# Reshaping a minibinder against a thioredoxin-dependent peroxiredoxin

The target, a thioredoxin-dependent peroxiredoxin: MINSSEELEVGQEAPDFTLTDATGATRTLSELRGTPAIVYFYPAAFTPGCTTEACDFRDNLGAFQSAGYVVLGISPDPASRLAEFADAEQLSFPLLSDEDAATAKAWGAWGQKTVNGRTFDGVIRSTIVVDAEGVVSAVEYNVDPNGHVARLREALAVGSGGSE

The starting binder: SLIDKLLDIFEKMRRNFKAYLKEFIKNARELAKQGKKEEVEPILKYVGQFFDESEMKEIYDELDKQ

Predicted starting complex, target first:
Amino acid sequence: MINSSEELEVGQEAPDFTLTDATGATRTLSELRGTPAIVYFYPAAFTPGCTTEACDFRDNLGAFQSAGYVVLGISPDPASRLAEFADAEQLSFPLLSDEDAATAKAWGAWGQKTVNGRTFDGVIRSTIVVDAEGVVSAVEYNVDPNGHVARLREALAVGSGGSE
Amino acid sequence: SLIDKLLDIFEKMRRNFKAYLKEFIKNARELAKQGKKEEVEPILKYVGQFFDESEMKEIYDELDKQ
Repeated sequence: MINSSEELEVGQEAPDFTLTDATGATRTLSELRGTPAIVYFYPAAFTPGCTTEACDFRDNLGAFQSAGYVVLGISPDPASRLAEFADAEQLSFPLLSDEDAATAKAWGAWGQKTVNGRTFDGVIRSTIVVDAEGVVSAVEYNVDPNGHVARLREALAVGSGGSE
Repeated sequence: SLIDKLLDIFEKMRRNFKAYLKEFIKNARELAKQGKKEEVEPILKYVGQFFDESEMKEIYDELDKQ
């Protein structure tokens, strides 16, 4: 499936954003210079694929953090629903609210989906890695949430030092 | 209304897809049987913004059964 927004490419500067997280605090990507970031987009809190993906990131958060990464999850949910999601699934990394999907669109994580010959638009499940200088260092669009985090750790050479 | 009920079920399905899928399908079929088939597709387009492709495939597979 080819989405309709322009996908980011490795080597380009990632578009900046300032979004509200689940606690009501604001998060700005450009304030993370010096720290690489894993930025992933998902359609909606609480749905099965999105829950699987978030819980896998939760379970591997220590390994990503030990490798120097910050993990940020972005969806069009209001911050209050993200707070419920984080509480329900014990998510300890920031969940960011992109209610108008402007960040998803700027990051190529929005597009047309086709299922059984029917079409609709929405967030495309995606993971983009941004290096310490704010440059895109890895992209994956149309992500299968099952097994994604394990594959991401392998792609980023993130060690197996975390348990749980 | 059936539309309001369907949207209420959708909101629950966002939190627990498997638990409410059958109820959603039942009410979507009931709406279609009451001669309001043209109202079902816009609802599905709206909900498709909030589910991934595998979840929407499951919905459509169920609706496409007799």

All structures and binding effects described here were predicted by computation, and none was measured in a laboratory.

## The fourth helix and the Phe46–Pro48 patch

Round 1 tried Y60L in the binder's fourth helix, where Tyr60 rested on target Val115, Asn116 and Arg118. The mutation was a predicted gain for binding and became the reference, the design to beat. Leu60 kept those partners and added target Phe120, suggesting that a compact, branched side chain fitted this partly hydrophobic surface better. Other contacts shifted too, including the loss of binder Asp64's salt bridge to Arg118.

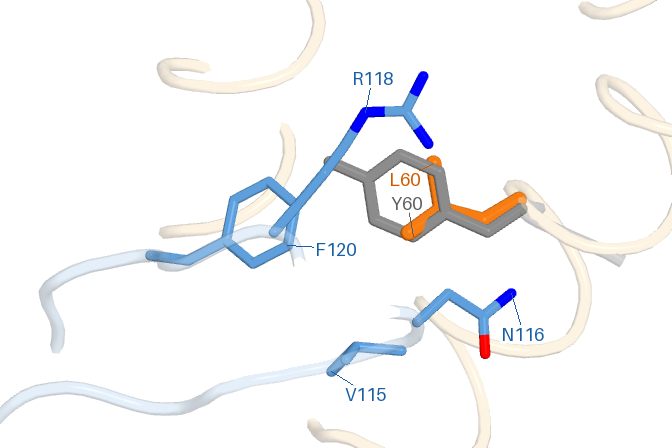
Y60L beside target Val115, Asn116, Arg118 and Phe120, with the old side chain gray, the new one orange and the target blue. Only one of the repeated predictions is pictured each time, with dashes for its possible hydrogen bonds; only those that persist from model to model count as bonds in the text.

Round 2 made F17Y/F51N. Binder Phe17 lay against target Pro48, while Phe51 touched target Thr47 and hydrogen-bonded to Lys113 through the backbone. Predicted association deteriorated sharply, and the variant could not be placed reliably. Both positions became more polar, which may have weakened their packing.

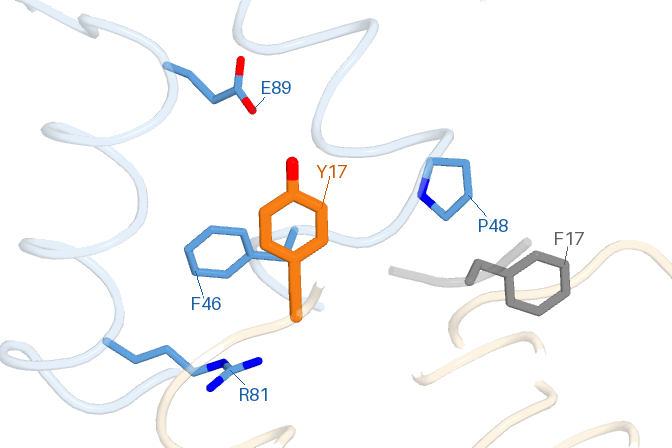
F17Y, overlaid on the earlier pose, near target Phe46, Pro48, Arg81 and Glu89.

Round 3 combined R15Y/F51Y. Binder Arg15 formed a salt bridge with target Glu84 but sat near the like-charged Arg81, and Phe51 still met Thr47 and Lys113. The pair was predicted to be favorable and became the reference. Tyr15 packed against target Phe46, Arg81 and Glu84 and hydrogen-bonded to the latter two. Tyr51 kept the old contacts, and Asp64's bridge returned. Replacing repulsion with packing plausibly helped, though neither mutation was tested alone.

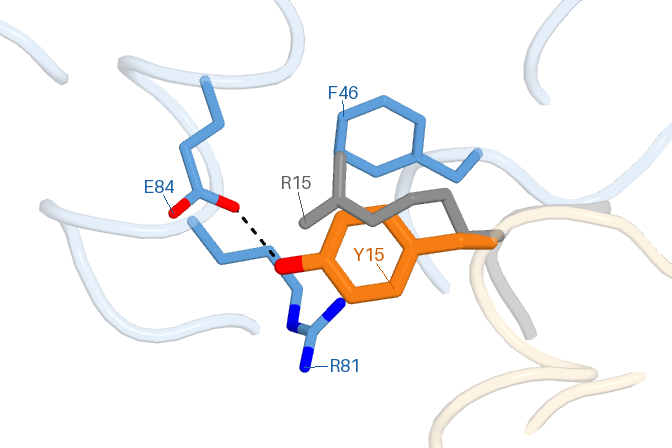
R15Y with target Phe46, Arg81 and Glu84.

Round 4 tried Y15R/D52N, changing that tyrosine and the binder aspartate that paired with target Arg125. This was a large predicted loss, with no dependable binding pose. Earlier designs had docked with Arg15, so neutralizing Asp52 may have added to the damage.

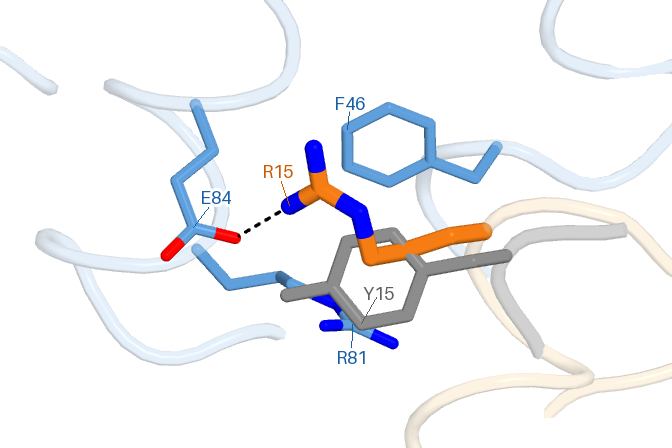
Y15R with target Phe46, Arg81 and Glu84.

Round 5 made R14L/L60A. Binder Arg14 bridged to target Asp77 and lay against Arg81, while Leu60 covered target Val115, Arg118 and Phe120. Modelled association weakened greatly. Leu14 had no lasting contact, and Ala60 reached only Val115 and Asn116. Either the missing salt bridge or the reduced packing could have been responsible.

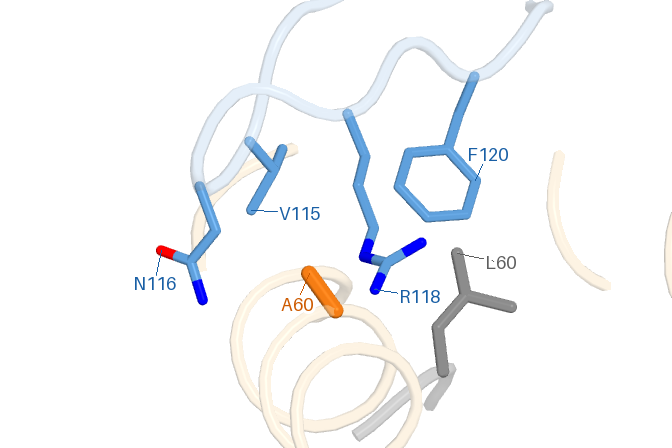
L60A, with the old binder overlaid on the new pose, beside target Val115, Asn116, Arg118 and Phe120.

## Around Lys113, Pro48 and Ala44

Round 6 tested G48V alone. Binder Gly48, in the third helix, made a backbone hydrogen bond to target Lys113. The prediction was strongly unfavorable, and no convincing complex emerged. Glycine lets a backbone approach closely, and a branched valine probably left too little room.

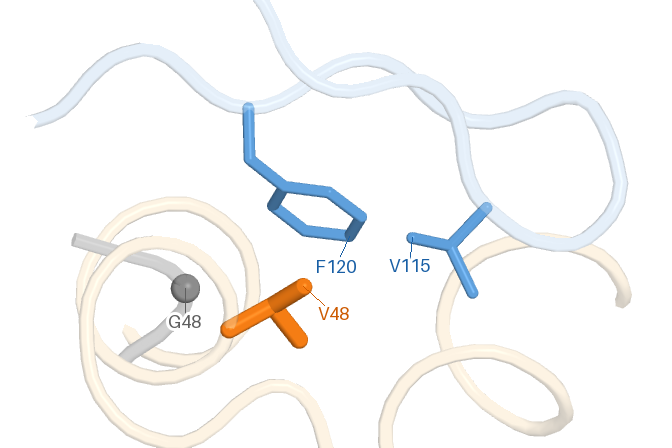
G48V, overlaid on the earlier pose, near target Val115 and Phe120.

Round 7 shortened binder Glu53, which leaned on target Lys113 and Val115, with E53D. It was a large loss for predicted binding. Asp53 kept the charge but touched only Val115, suggesting that contact with Lys113 mattered more than charge alone.

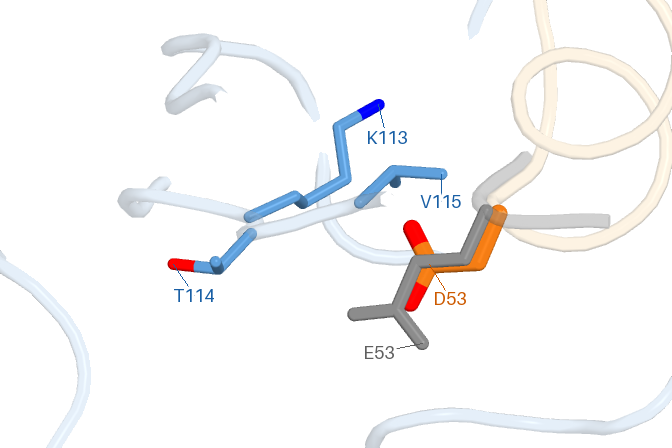
E53D beside target Lys113, Thr114 and Val115.

Round 8 introduced F17P at the binder's second-helix contact with target Pro48. Computed association fell steeply. Pro17 still touched Pro48, but binder Glu55 no longer did. Proline offers less surface than phenylalanine and may also have distorted the local backbone.

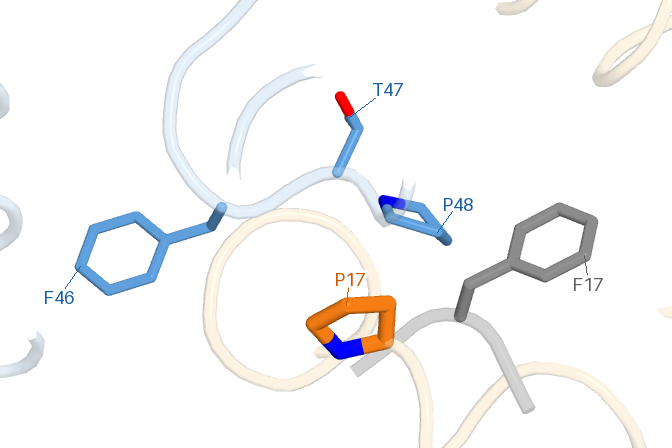
F17P near target Phe46, Thr47 and Pro48.

Round 9 paired F17A/F50P, replacing the binder rings that met target Pro48 and Ala44, respectively. The pair was predicted to be highly unfavorable, leaving the pose uncertain. It removed two hydrophobic contacts and put proline in a helix, and either could explain the result.

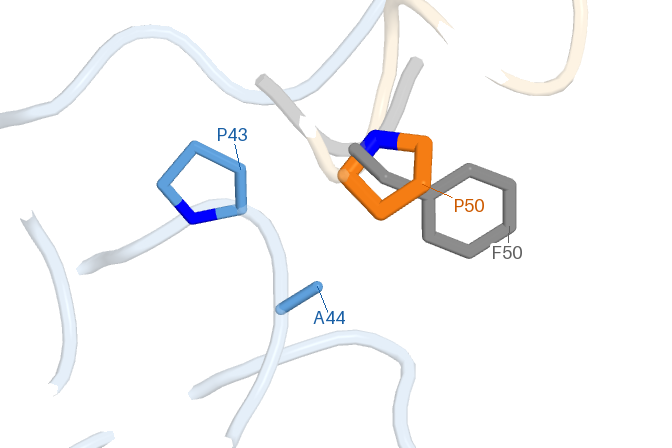
F50P, overlaid on the earlier pose, near target Pro43 and Ala44.

## The Val115–Phe120 surface and its neighbors

Round 10 made K26R/L60F. Binder Lys26 had no regular target partner, while Leu60 sat on Val115, Arg118 and Phe120. This was a predicted loss. Arg26 stayed out of contact, and Phe60 traded target Phe120 for Asn116, matching the original tyrosine's contacts. Binder Lys57 also lost its hydrogen bond to Asn116. Flat rings seemed to fit here less well than leucine, although K26R could have contributed.

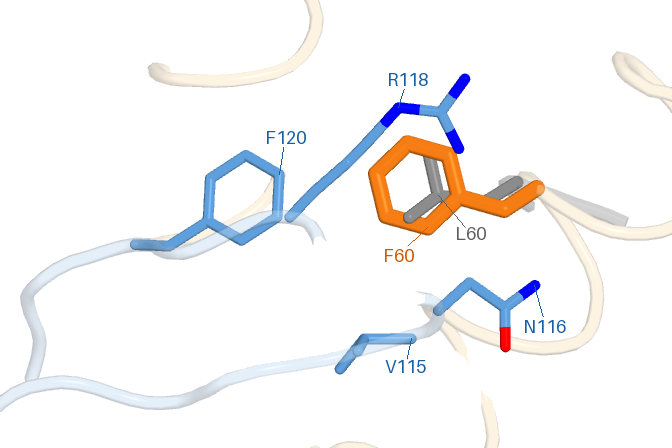
L60F with target Val115, Asn116, Arg118 and Phe120.

Round 11 tried E41R/L60A, changing the same leucine and binder Glu41, a salt-bridge partner of target Arg118. Predicted association worsened drastically, with no trustworthy placement. The charge reversal probably set two arginines against each other while alanine gave up nearby packing.

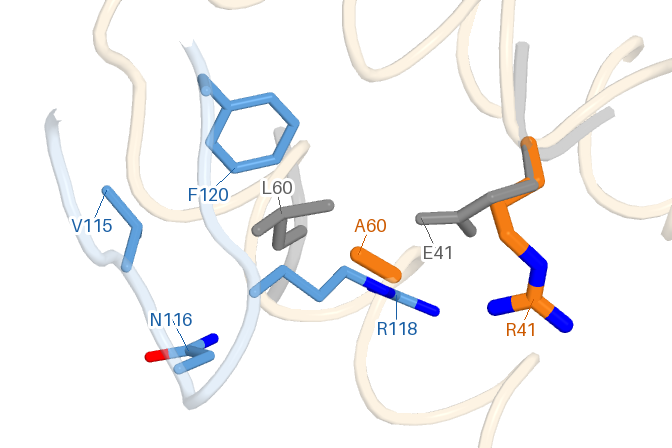
L60A and E41R, overlaid on the earlier pose, near target Val115, Asn116, Arg118 and Phe120.

Round 12 introduced F50W/D61W. Binder Phe50 touched target Ala44, and Asp61 hydrogen-bonded to target Asn116. The modelled effect was very unfavorable, and the variant found no reliable pose. Crowding from either tryptophan, or loss of the hydrogen bond, may have been the cause.

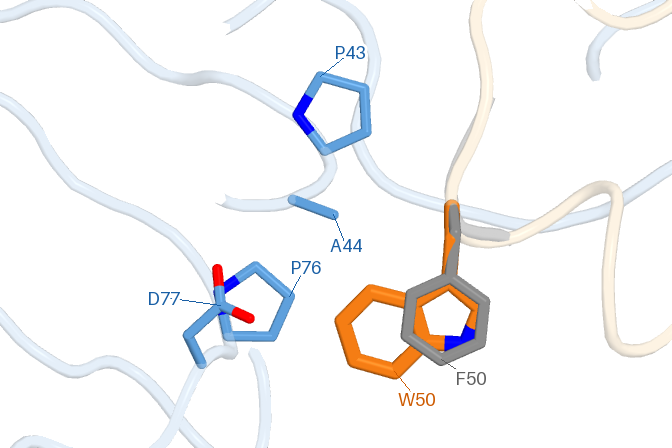
F50W near target Pro43, Ala44, Pro76 and Asp77.

Round 13 revisited binder Gly48 and its backbone bond to target Lys113 with G48E. It was a large predicted loss, without a credible docked structure. Since both a hydrophobic and an acidic replacement had fared badly, limited space seemed the likeliest explanation.

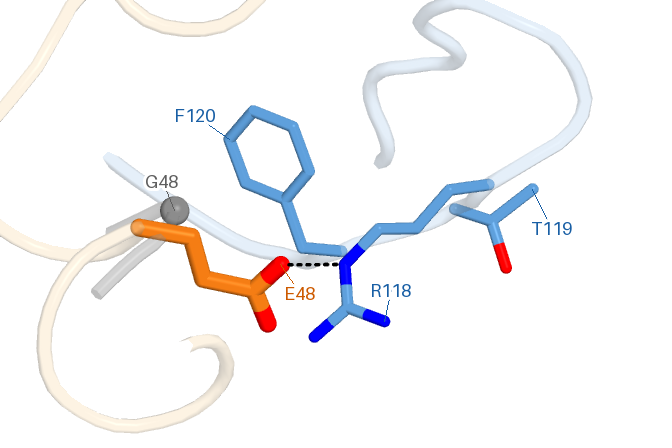
G48E near target Arg118, Thr119 and Phe120.

Round 14 combined E53P/L63Y. Binder Glu53 lay on target Lys113 and Val115, while Leu63 had no consistent contact. Predicted association improved, making this the reference. Pro53 kept the Lys113 contact that aspartate had lost, and Tyr63 grazed target Arg118. Binder Arg14 gained a backbone hydrogen bond to target Arg81, while binder Glu11 lost its bridge there. Proline often suits the start of a helix and may have steadied this one, but the two mutations were not separated.

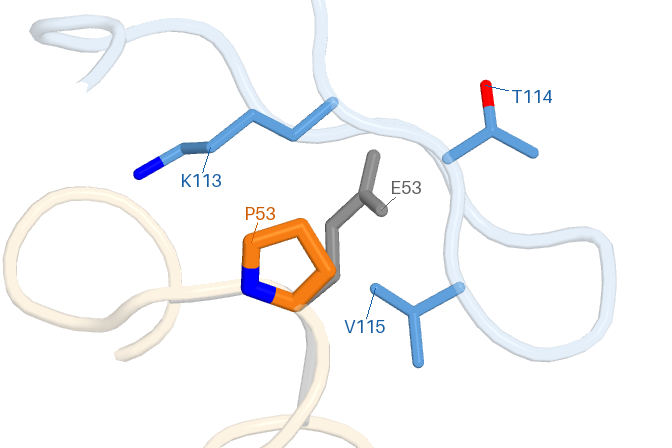
E53P beside target Lys113, Thr114 and Val115.

## The Arg81 side and the central loop

Round 15 made R14F/D64N. Binder Arg14 contacted target Asp77 and Arg81, and Asp64 paired with target Arg118. The prediction was strongly unfavorable, with no well-defined complex. Two salt bridges were removed and a bulky ring added, so no single cause could be assigned.

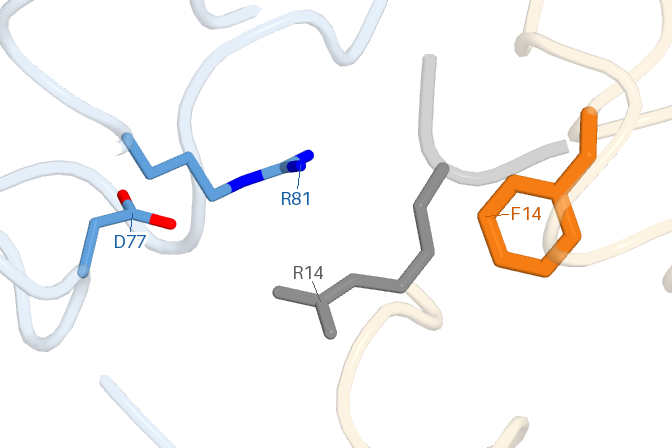
R14F, overlaid on the earlier pose, near target Asp77 and Arg81.

Round 16 tried Y15F/F17L. Binder Tyr15 packed on target Phe46, Arg81 and Glu84, hydrogen-bonding to the last two, and Phe17 covered Pro48. This was a loss for predicted binding. Phe15 lost both hydrogen bonds and all contact with Glu84, while Leu17 still met Pro48. The tyrosine hydroxyl probably mattered, though the smaller residue at 17 could share the blame.

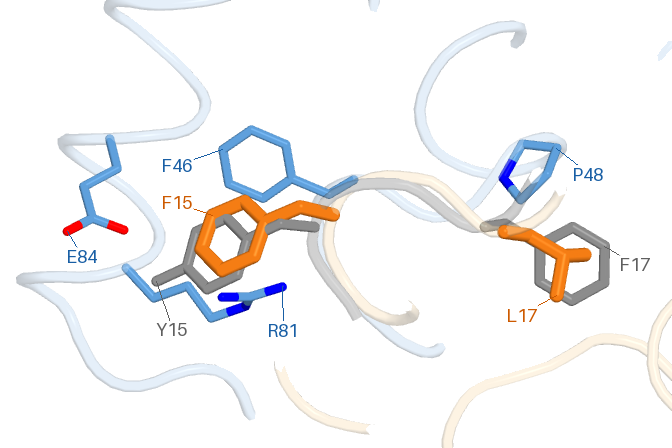
Y15F and F17L with target Phe46, Pro48, Arg81 and Glu84.

Round 17 made L44S/E55S. Binder Leu44 only brushed target Phe120, whereas Glu55 lay on target Pro48 and hydrogen-bonded to the backbone of Gly49. Modelled association deteriorated greatly. Ser44 still brushed Phe120, but Ser55 hardly reached Pro48 and lost the hydrogen bond. Binder Glu41's bridge to Arg118 also disappeared. Serine was probably too short at 55, and losing Leu44 may have loosened the binder's own core.

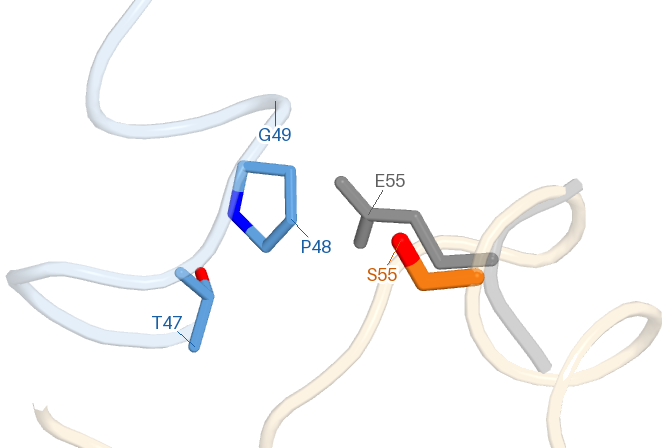
E55S beside target Thr47, Pro48 and Gly49.

Round 18 paired F50H/P53N, where binder Phe50 touched target Ala44 and Pro53 touched target Lys113. The computed effect was highly unfavorable. His50 retained Ala44, but Asn53 met Val115 instead of Lys113, as Asp53 had. That repeated pattern pointed to the Lys113 contact, though a more polar ring at 50 may also have hurt.

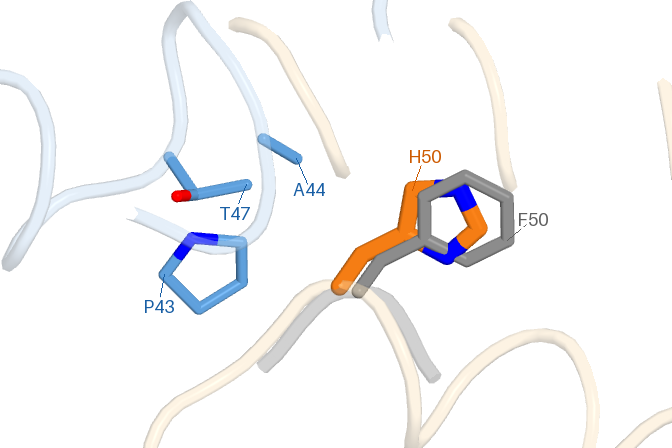
F50H near target Pro43, Ala44 and Thr47.

Round 19 tested R14L alone, replacing the binder arginine that bridged to target Asp77 and both packed and backbone-bonded against Arg81. It was predicted to be roughly binding-neutral, and the reference stayed. Leu14 kept only the backbone bond, so losing the salt bridge may have been offset by relieving repulsion with Arg81. This made L60A the likelier culprit in round 5, although the background had since changed.

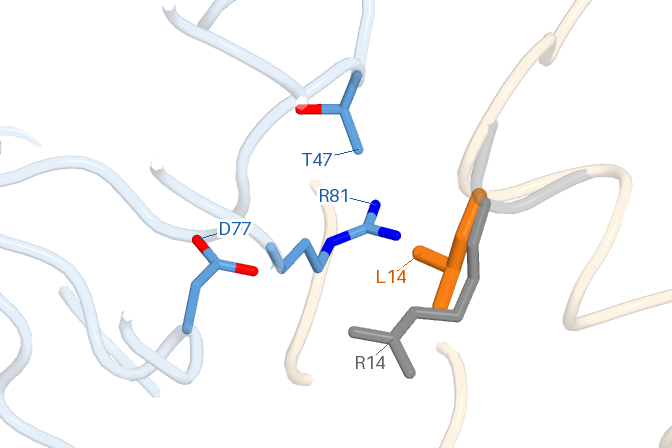
R14L with target Thr47, Asp77 and Arg81.

## What this target wants

The best design came from round 14 and carried R15Y/F51Y/E53P/Y60L/L63Y. It was predicted to bind far better than the start, with a confidently modelled interface.

Its sequence: SLIDKLLDIFEKMRYNFKAYLKEFIKNARELAKQGKKEEVEPILKYVGQFYDPSEMKEILDEYDKQ

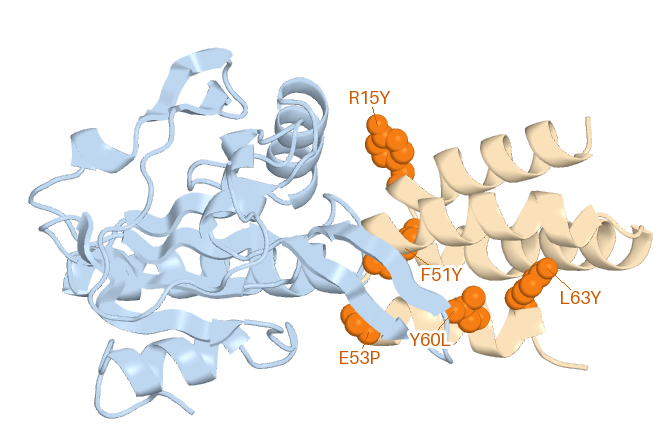
The final complex, with the target pale blue, the binder pale orange and the side chains that differ from the start as orange spheres.

The predictions favored leucine at binder position 60, reaching target Val115 and Phe120 alongside binder Met56. They favored tyrosine at 15, whose ring and hydroxyl could serve target Phe46, Arg81 and Glu84 together. Aromatic residues at 17, 50 and 51 covered target Pro48, Ala44 and Thr47. Near target Lys113, the preference was for glycine at 48 and a residue at 53 that kept contact, such as proline.

Acidic binder residues supplied much of the polar network: Glu41 and Asp64 for target Arg118, Asp52 for Arg125, Glu55 for the Gly49 backbone and Asp61 for Asn116. The predictions favored keeping them, though each was changed only alongside another mutation. Arg14's salt bridge appeared dispensable.

The clearest things to avoid, as modelled, were valine or glutamate at 48, aspartate at 53 and proline at 17. Paired mutations also argued against alanine or an aromatic ring at 60, and against a positive charge facing target Arg118.